# Fitting a two-helix minibinder to the Bacteroidota regulator CRP

The surface this binder covers is a long, largely hydrophobic stretch of helix, flanked by strands and loops and dotted with charged side chains. It belongs to the cAMP-activated global transcriptional regulator CRP from Bacteroidota. The binder has 67 residues, forming two helices joined by a short loop.

Target sequence: MSEEDFNFLYESTIQKSYQKDEVIFQQGEKSPFLVFLQKGLVKFNYLDTNNKNLILTIVSAPSLLGLANVLNEDINLFSIIAIEDSMGCQIDLNKVKVLAMKNKNFLISLTKLSTDMFRNSIYNVISLAHKQINGRIADILLFLARDIYHSNTFTLSISRQELAEFAGCSKENVIKSLRSLNRDNIIRISGKEIEILDIKKLIKISQKG

Starting binder: MKITKEDIEEFLELAFKMQEKAIEIIENPDSDDESAFDAFTILAGLQDGVLILVRAFQDELEKEKNQ

Every structure here is computed, and every verdict on binding comes from a prediction about the interface, with nothing measured. Each mutant is built on the best design so far and compared with it. I label target residues as such; the rest are the binder's.

## Helix 2 and the ends of the chain

Modelling D59R+K65R suggests better binding to the target. D59, late in helix 2, sits near target D48, another negative charge, whereas R59 just grazes target Y46 and L54. R65 remains close to the positive target K52, but adds a hydrogen bond to the backbone of target G168 and touches C169. Either the relieved repulsion or the new contacts could be responsible. Both mutations are kept.

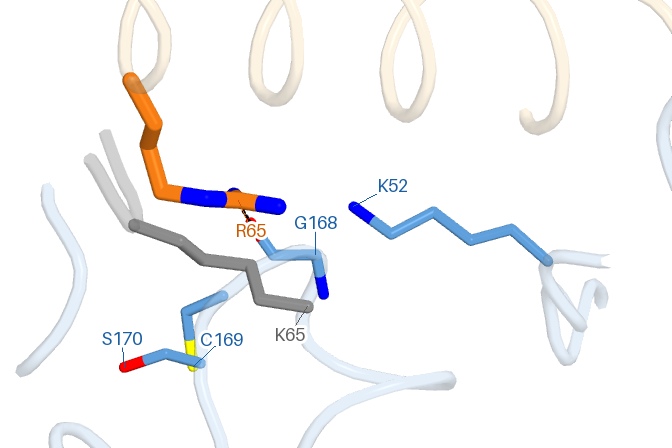
K65R near target K52, G168, C169 and S170, with the old binder laid onto the new pose; the old side chain is gray, the new one orange and the target's residues blue. These views use one predicted model apiece and draw its polar contacts as dashes; the text counts only contacts that most of the models share.

K5L+A44T is a weaker predicted binder. Near the start of helix 1, K5 touches target A129 and H130, while L5 reaches only A129. In helix 2, A44 rests against target L67, but T44 only skims L67, A68 and L71. Both sites loosen, so I can't blame one, and the pair is dropped.

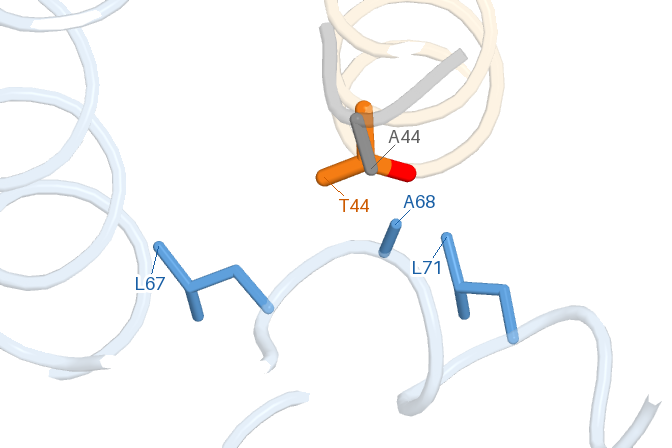
A44T beside target L67, A68 and L71.

The T41D+D48S+R59K mutant looks like a worse binder in the prediction. It yields no reliable pose, so its contacts are unknown. All three sites are in helix 2, where T41 lies against target L71 and D48 against target A68. Putting a carboxylate beside a leucine could be costly, but that is a guess, and none of the three is kept.

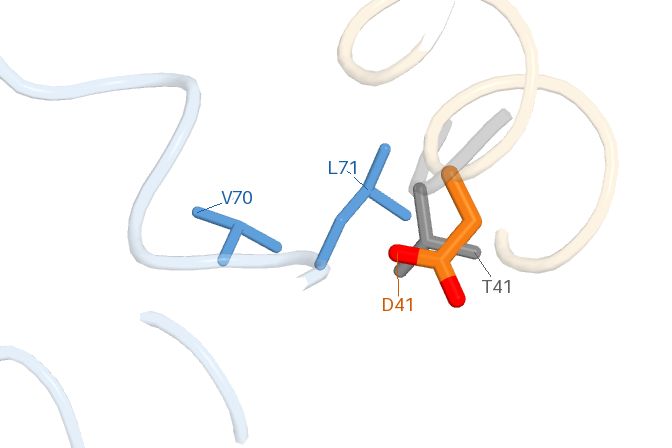
T41D with target V70 and L71.

With P29Q+V54F+R55V, the binder is expected to bind less tightly. Loop position 29 hardly reaches target K104 either way. F54 meets the same target residues as V54 (L56, N124, V125 and L128), and V55 retains the contact with target Y46 and adds L56. However, Q58 loses hydrogen bonds to the backbone of target I55 and F166, and L53 leaves target V125. The bulky ring may be displacing its neighbours. This mutant is set aside.

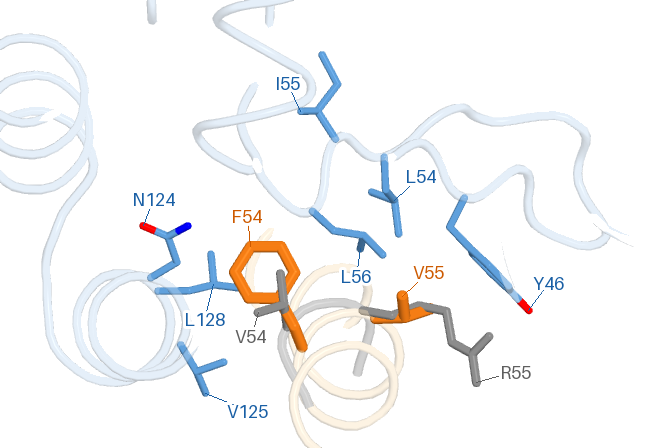
V54F and R55V among target Y46, L54, I55, L56, N124, V125 and L128.

N66D seems inconsequential for predicted binding. At the tip of helix 2, N66 has no consistent partner, while D66 forms a salt bridge with target K52. Exposed salt bridges often earn little because water competes for both charges, and L46 also loses touch with target F118. N66 stays for now.

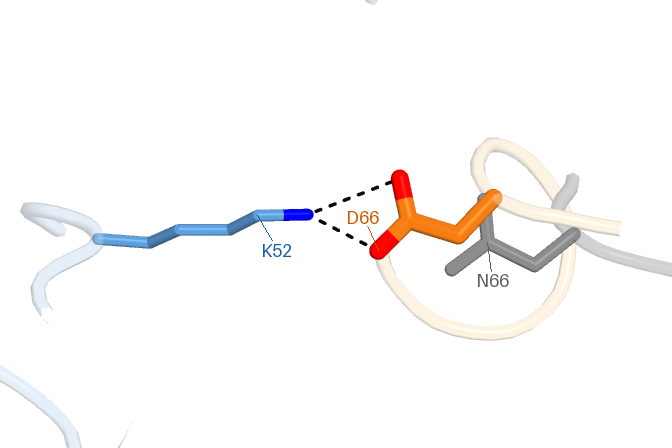
N66D next to target K52.

## The middle of helix 2 and its neighbours

Modelling D48A suggests poorer binding. D48 sits against target A68, which the shorter alanine scarcely reaches, and neighbouring Q47 loses its hydrogen bonds to target S121 and the backbone of F118. In this pose the aspartate may help hold that part of the helix in place, so it stays.

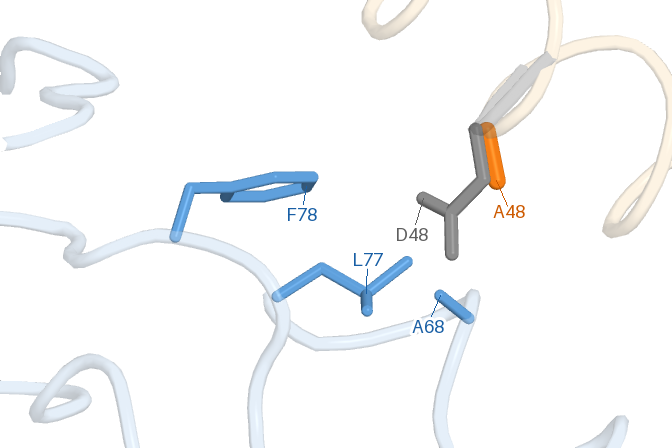
D48A with target A68, L77 and F78.

A44T+G49K+Q58F is predicted to be a stronger binder. The pose shifts. T44 lies against target A68 and L71 instead of L67, and K49 reaches target L77, where glycine had no regular contact. Q58 had touched target L54 and L128 and hydrogen-bonded to the backbone of I55, E165 and F166; F58 instead leans on target A129. F40 also gains target L71 and T111, and Q47 bonds to target S114.

The gain may come from reseating the whole helix, and no single mutation can claim it. All three carry forward, including A44T, earlier part of a losing pair.

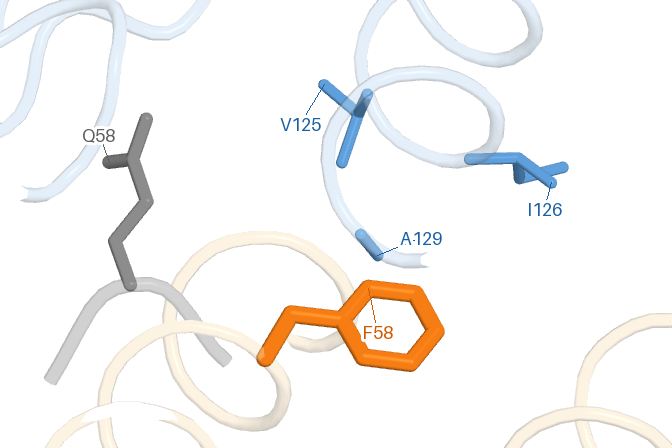
Q58F near target V125, I126 and A129, with the old binder laid onto the new pose.

The F16M+R55K mutant looks far worse in the prediction. In the shifted pose, R55 lies along target L54, L56 and V125 and bonds to the backbone of I55, E165 and F166, the partners Q58 once held. K55 makes no lasting contact. Lysine has the same charge, but lacks the flat guanidinium group that can donate hydrogen bonds in several directions. In helix 1, M16 keeps target I122 but loses the ring contact that F16 made with target F118. Both losses could matter, and neither mutation is kept.

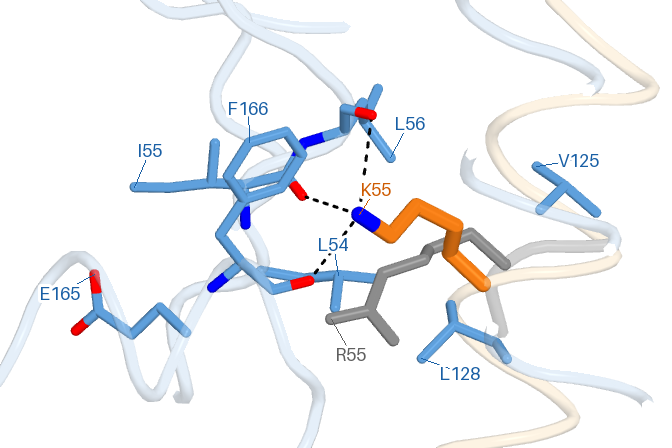
R55K with target L54, I55, L56, V125, L128, E165 and F166.

## Either side of the binder's loop

With E9H+I26T+E27I+T41M, the binder is expected to bind much less tightly. Position 9 only brushes target H130 before and after. At the end of helix 1, T26 keeps target L107 and I27 settles against target I108, both adding T111. Across the loop, M41 adds target V70 to L71.

Locally this reads like an improvement, but the pose moves: F16 leaves target F118, and Q47 loses its bonds to target S114 and T115. Those central contacts may be worth more than the new ones. The set is discarded.

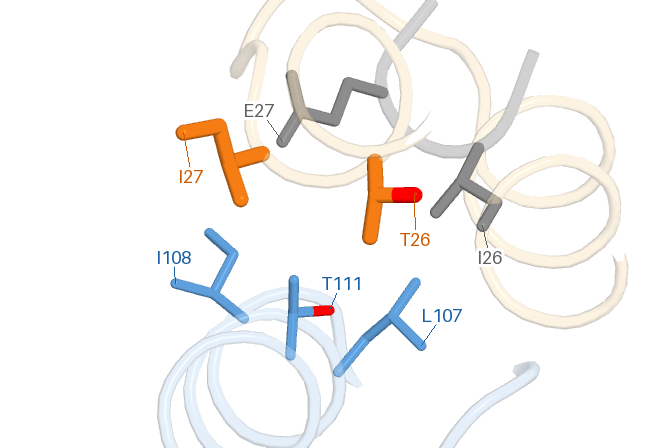
I26T and E27I beside target L107, I108 and T111.

F40Y+T44F+V54L seems highly unfavorable to predicted binding. No trustworthy pose emerges, so any explanation is tentative. F40 normally nestles among target L71, L107, L110 and T111, with T44 against target A68 and L71, and V54 against target I122. Each mutation enlarges a side chain on the contact face of helix 2, so crowding is plausible. The best design so far is unchanged.

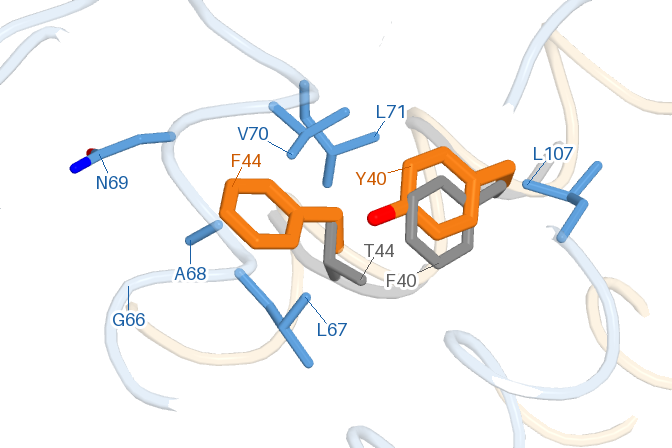
F40Y and T44F, laid onto the earlier design's pose, near target L67, A68, V70, L71 and L107.

## Facing the target's strands and loops

Modelling D48A on the current design suggests better binding, the opposite of its earlier result. Since the pose shifted, D48 has been against target F78 instead of A68. A48 only lightly meets target A68, L77 and F78, and V54 gains target V125. My reading is that the aspartate has lost its earlier supporting role and now puts a charge against a hydrophobic ring, so removing it helps. A48 is adopted.

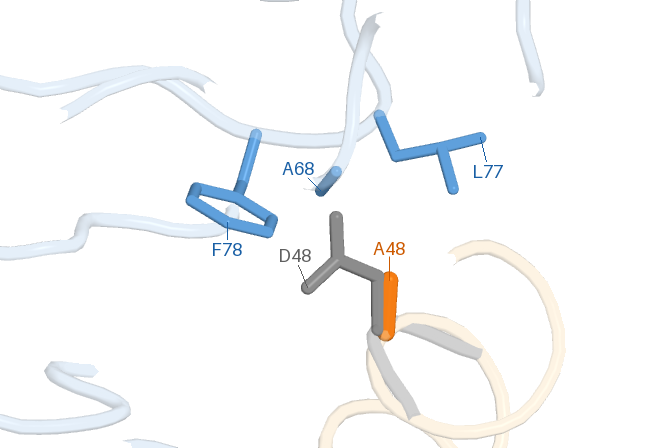
D48A near target A68, L77 and F78.

L51Y+R55V is a much weaker predicted binder. Y51 retains the contacts of L51 with target L56, S121 and I122, adds V125, and bonds to the backbone of L56. V55 still touches target L56 and V125, but gives up L54 and cannot make the arginine's bonds to the backbone of I55 and E165. R59 also loses a salt bridge with target D48, and F16 leaves target I122.

Every mutant that replaces R55 fares worse, which points to the arginine, although none changes it alone. Both mutations are rejected.

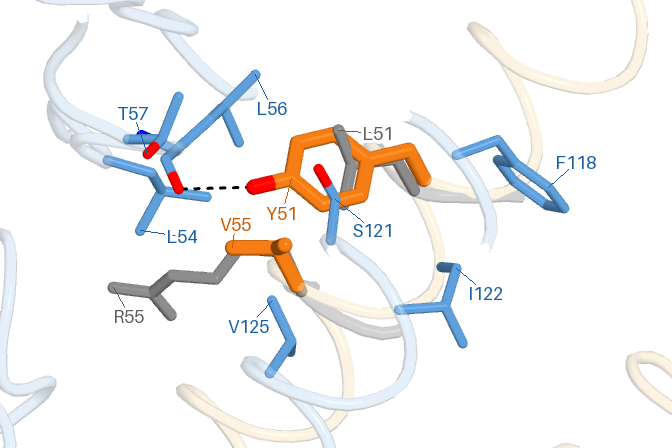
L51Y and R55V among target L54, L56, T57, F118, S121, I122 and V125.

## Along the target's helices and the interface rim

The K5L+Q19E+G45K+N66D mutant looks like a better binder in the prediction. In helix 1, L5 touches target H130 as K5 did, while E19 keeps the glutamine's contact with target F118 and adds a salt bridge to R119. K45, in helix 2, only grazes target L71 and N72, little more than glycine managed. D66 replaces an unengaged asparagine, touching target I133 and pairing with R136, a different partner from last time.

Matching the target's arginines with acids is a reasonable explanation, but the mutations aren't separated. All four carry forward.

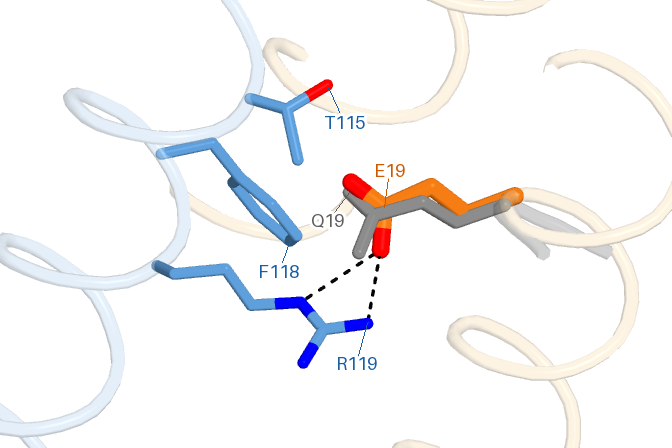
Q19E beside target T115, F118 and R119.

With I52V, the binder is expected to bind about as tightly. In helix 2, I52 touches target Y46, L56 and L77, while valine, a carbon shorter, reaches only Y46. The lost contacts apparently contribute little. I52 stays.

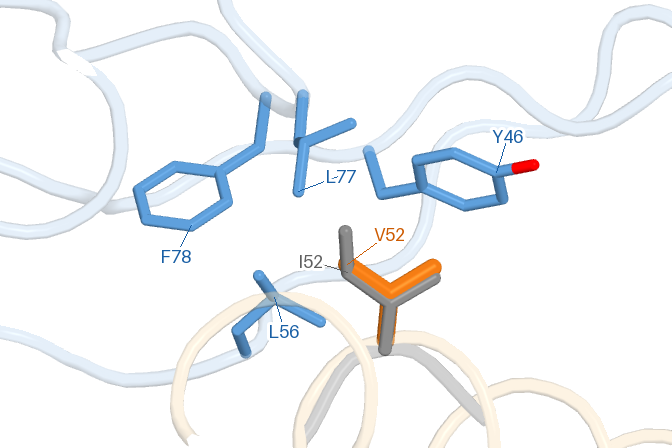
I52V with target Y46, L56, L77 and F78.

L12I seems to make little difference to predicted binding. Both isomers lie against target I122 and I126 from helix 1, and contacts elsewhere reshuffle in both directions. This patch appears to accept either branching pattern, and L12 is retained.

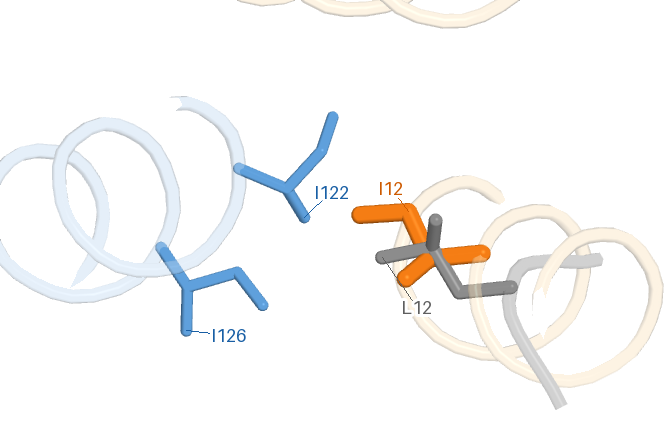
L12I near target I122 and I126.

Modelling L43M suggests essentially unchanged binding. L43, in helix 2, skims target T111 and T115, while the flexible methionine settles onto T111. That small polar surface probably offers little hydrophobic reward, and the mutation isn't kept.

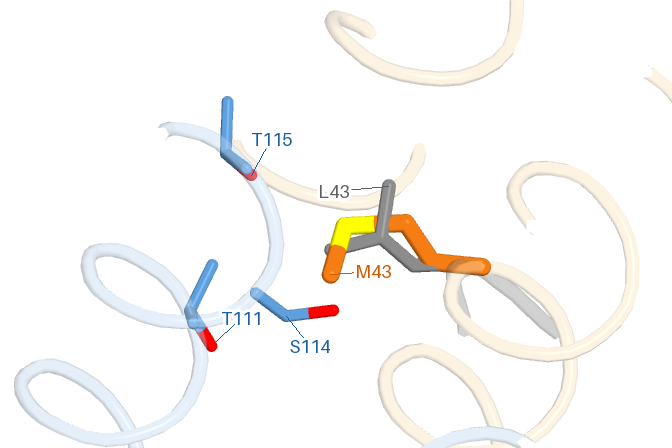
L43M beside target T111, S114 and T115.

D33N is predicted to be an equally effective binder. At the start of helix 2, D33 rests against target M101, whereas the asparagine's amide hydrogen-bonds to that residue's backbone. The exchange seems about even, so D33 remains.

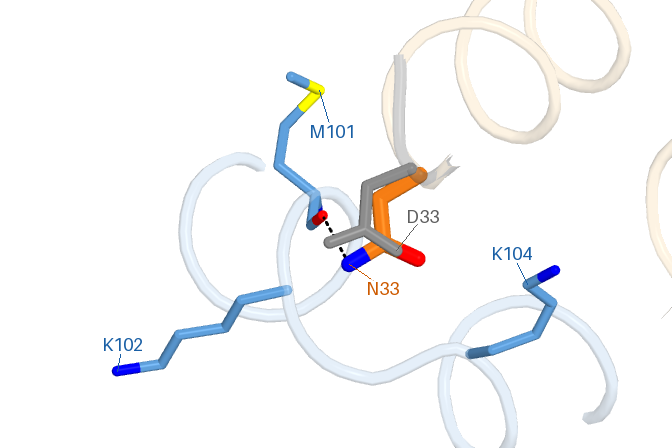
D33N with target M101, K102 and K104.

The T41A+V50T mutant looks neither better nor worse in the prediction. A41 still touches target L71, and T50, similar in shape to valine, still touches target F118. These helix 2 sites seem to tolerate modest polarity changes in small side chains. Neither mutation is taken up.

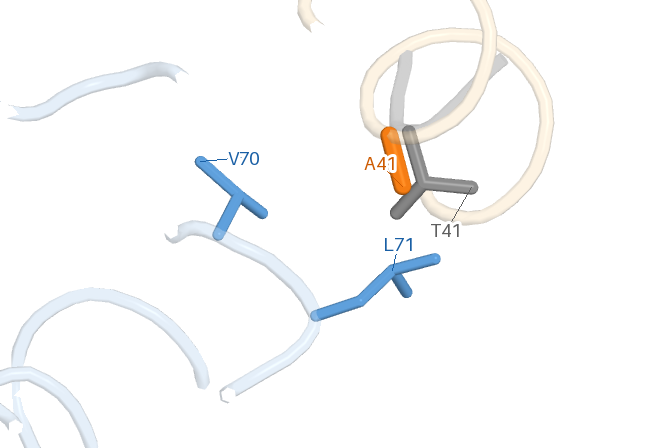
T41A near target V70 and L71.

## What this surface asks of a binder

The best design overall carries K5L+Q19E+A44T+G45K+D48A+G49K+Q58F+D59R+K65R+N66D. It is predicted to bind far better than the start, with a confidently modelled interface.

Final binder: MKITLEDIEEFLELAFKMEEKAIEIIENPDSDDESAFDAFTILTKLQAKVLILVRAFFRELEKERDQ

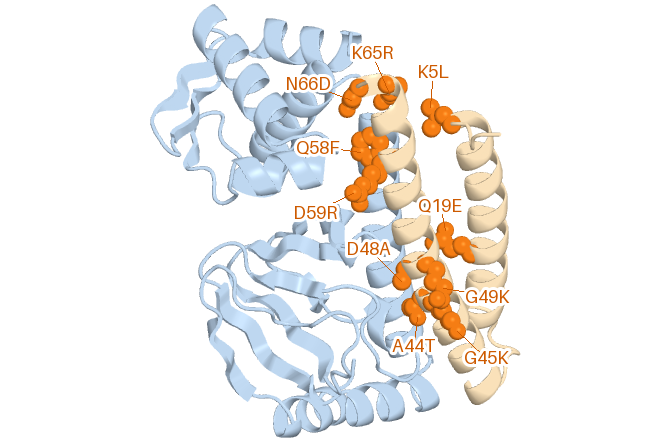
The final complex, with the target pale blue, the binder pale orange and the side chains that differ from the start as orange spheres.

The predictions favor a continuous hydrophobic face. L12, F16, L51, V54 and F58 cover the target helix from F118 to A129, while I26, F37 and F40 cover the target patch around M101, L107 and L110. Positions 12 and 52 accept a similar aliphatic residue, and small side chains suffice at 41 and 50.

Among polar residues, the models favor arginine at 55, bonding to the backbone of target I55 and E165, and Q47 paired with target S114 and T115. The best design also matches charges at the rim: R59 with target D48, E19 with target R119, and E62 and D66 with target R136. Most of these assignments rest on contacts and grouped mutations, so their individual worth is uncertain.

The predictions argue against replacing R55, even with lysine, against extra bulk at 40, 44, 51 and 54 in the combinations tried, and against leaving an acid at 48 once it faces target F78. That last preference depends on how helix 2 is seated, so a mutation rejected in one pose deserves another look when the pose moves.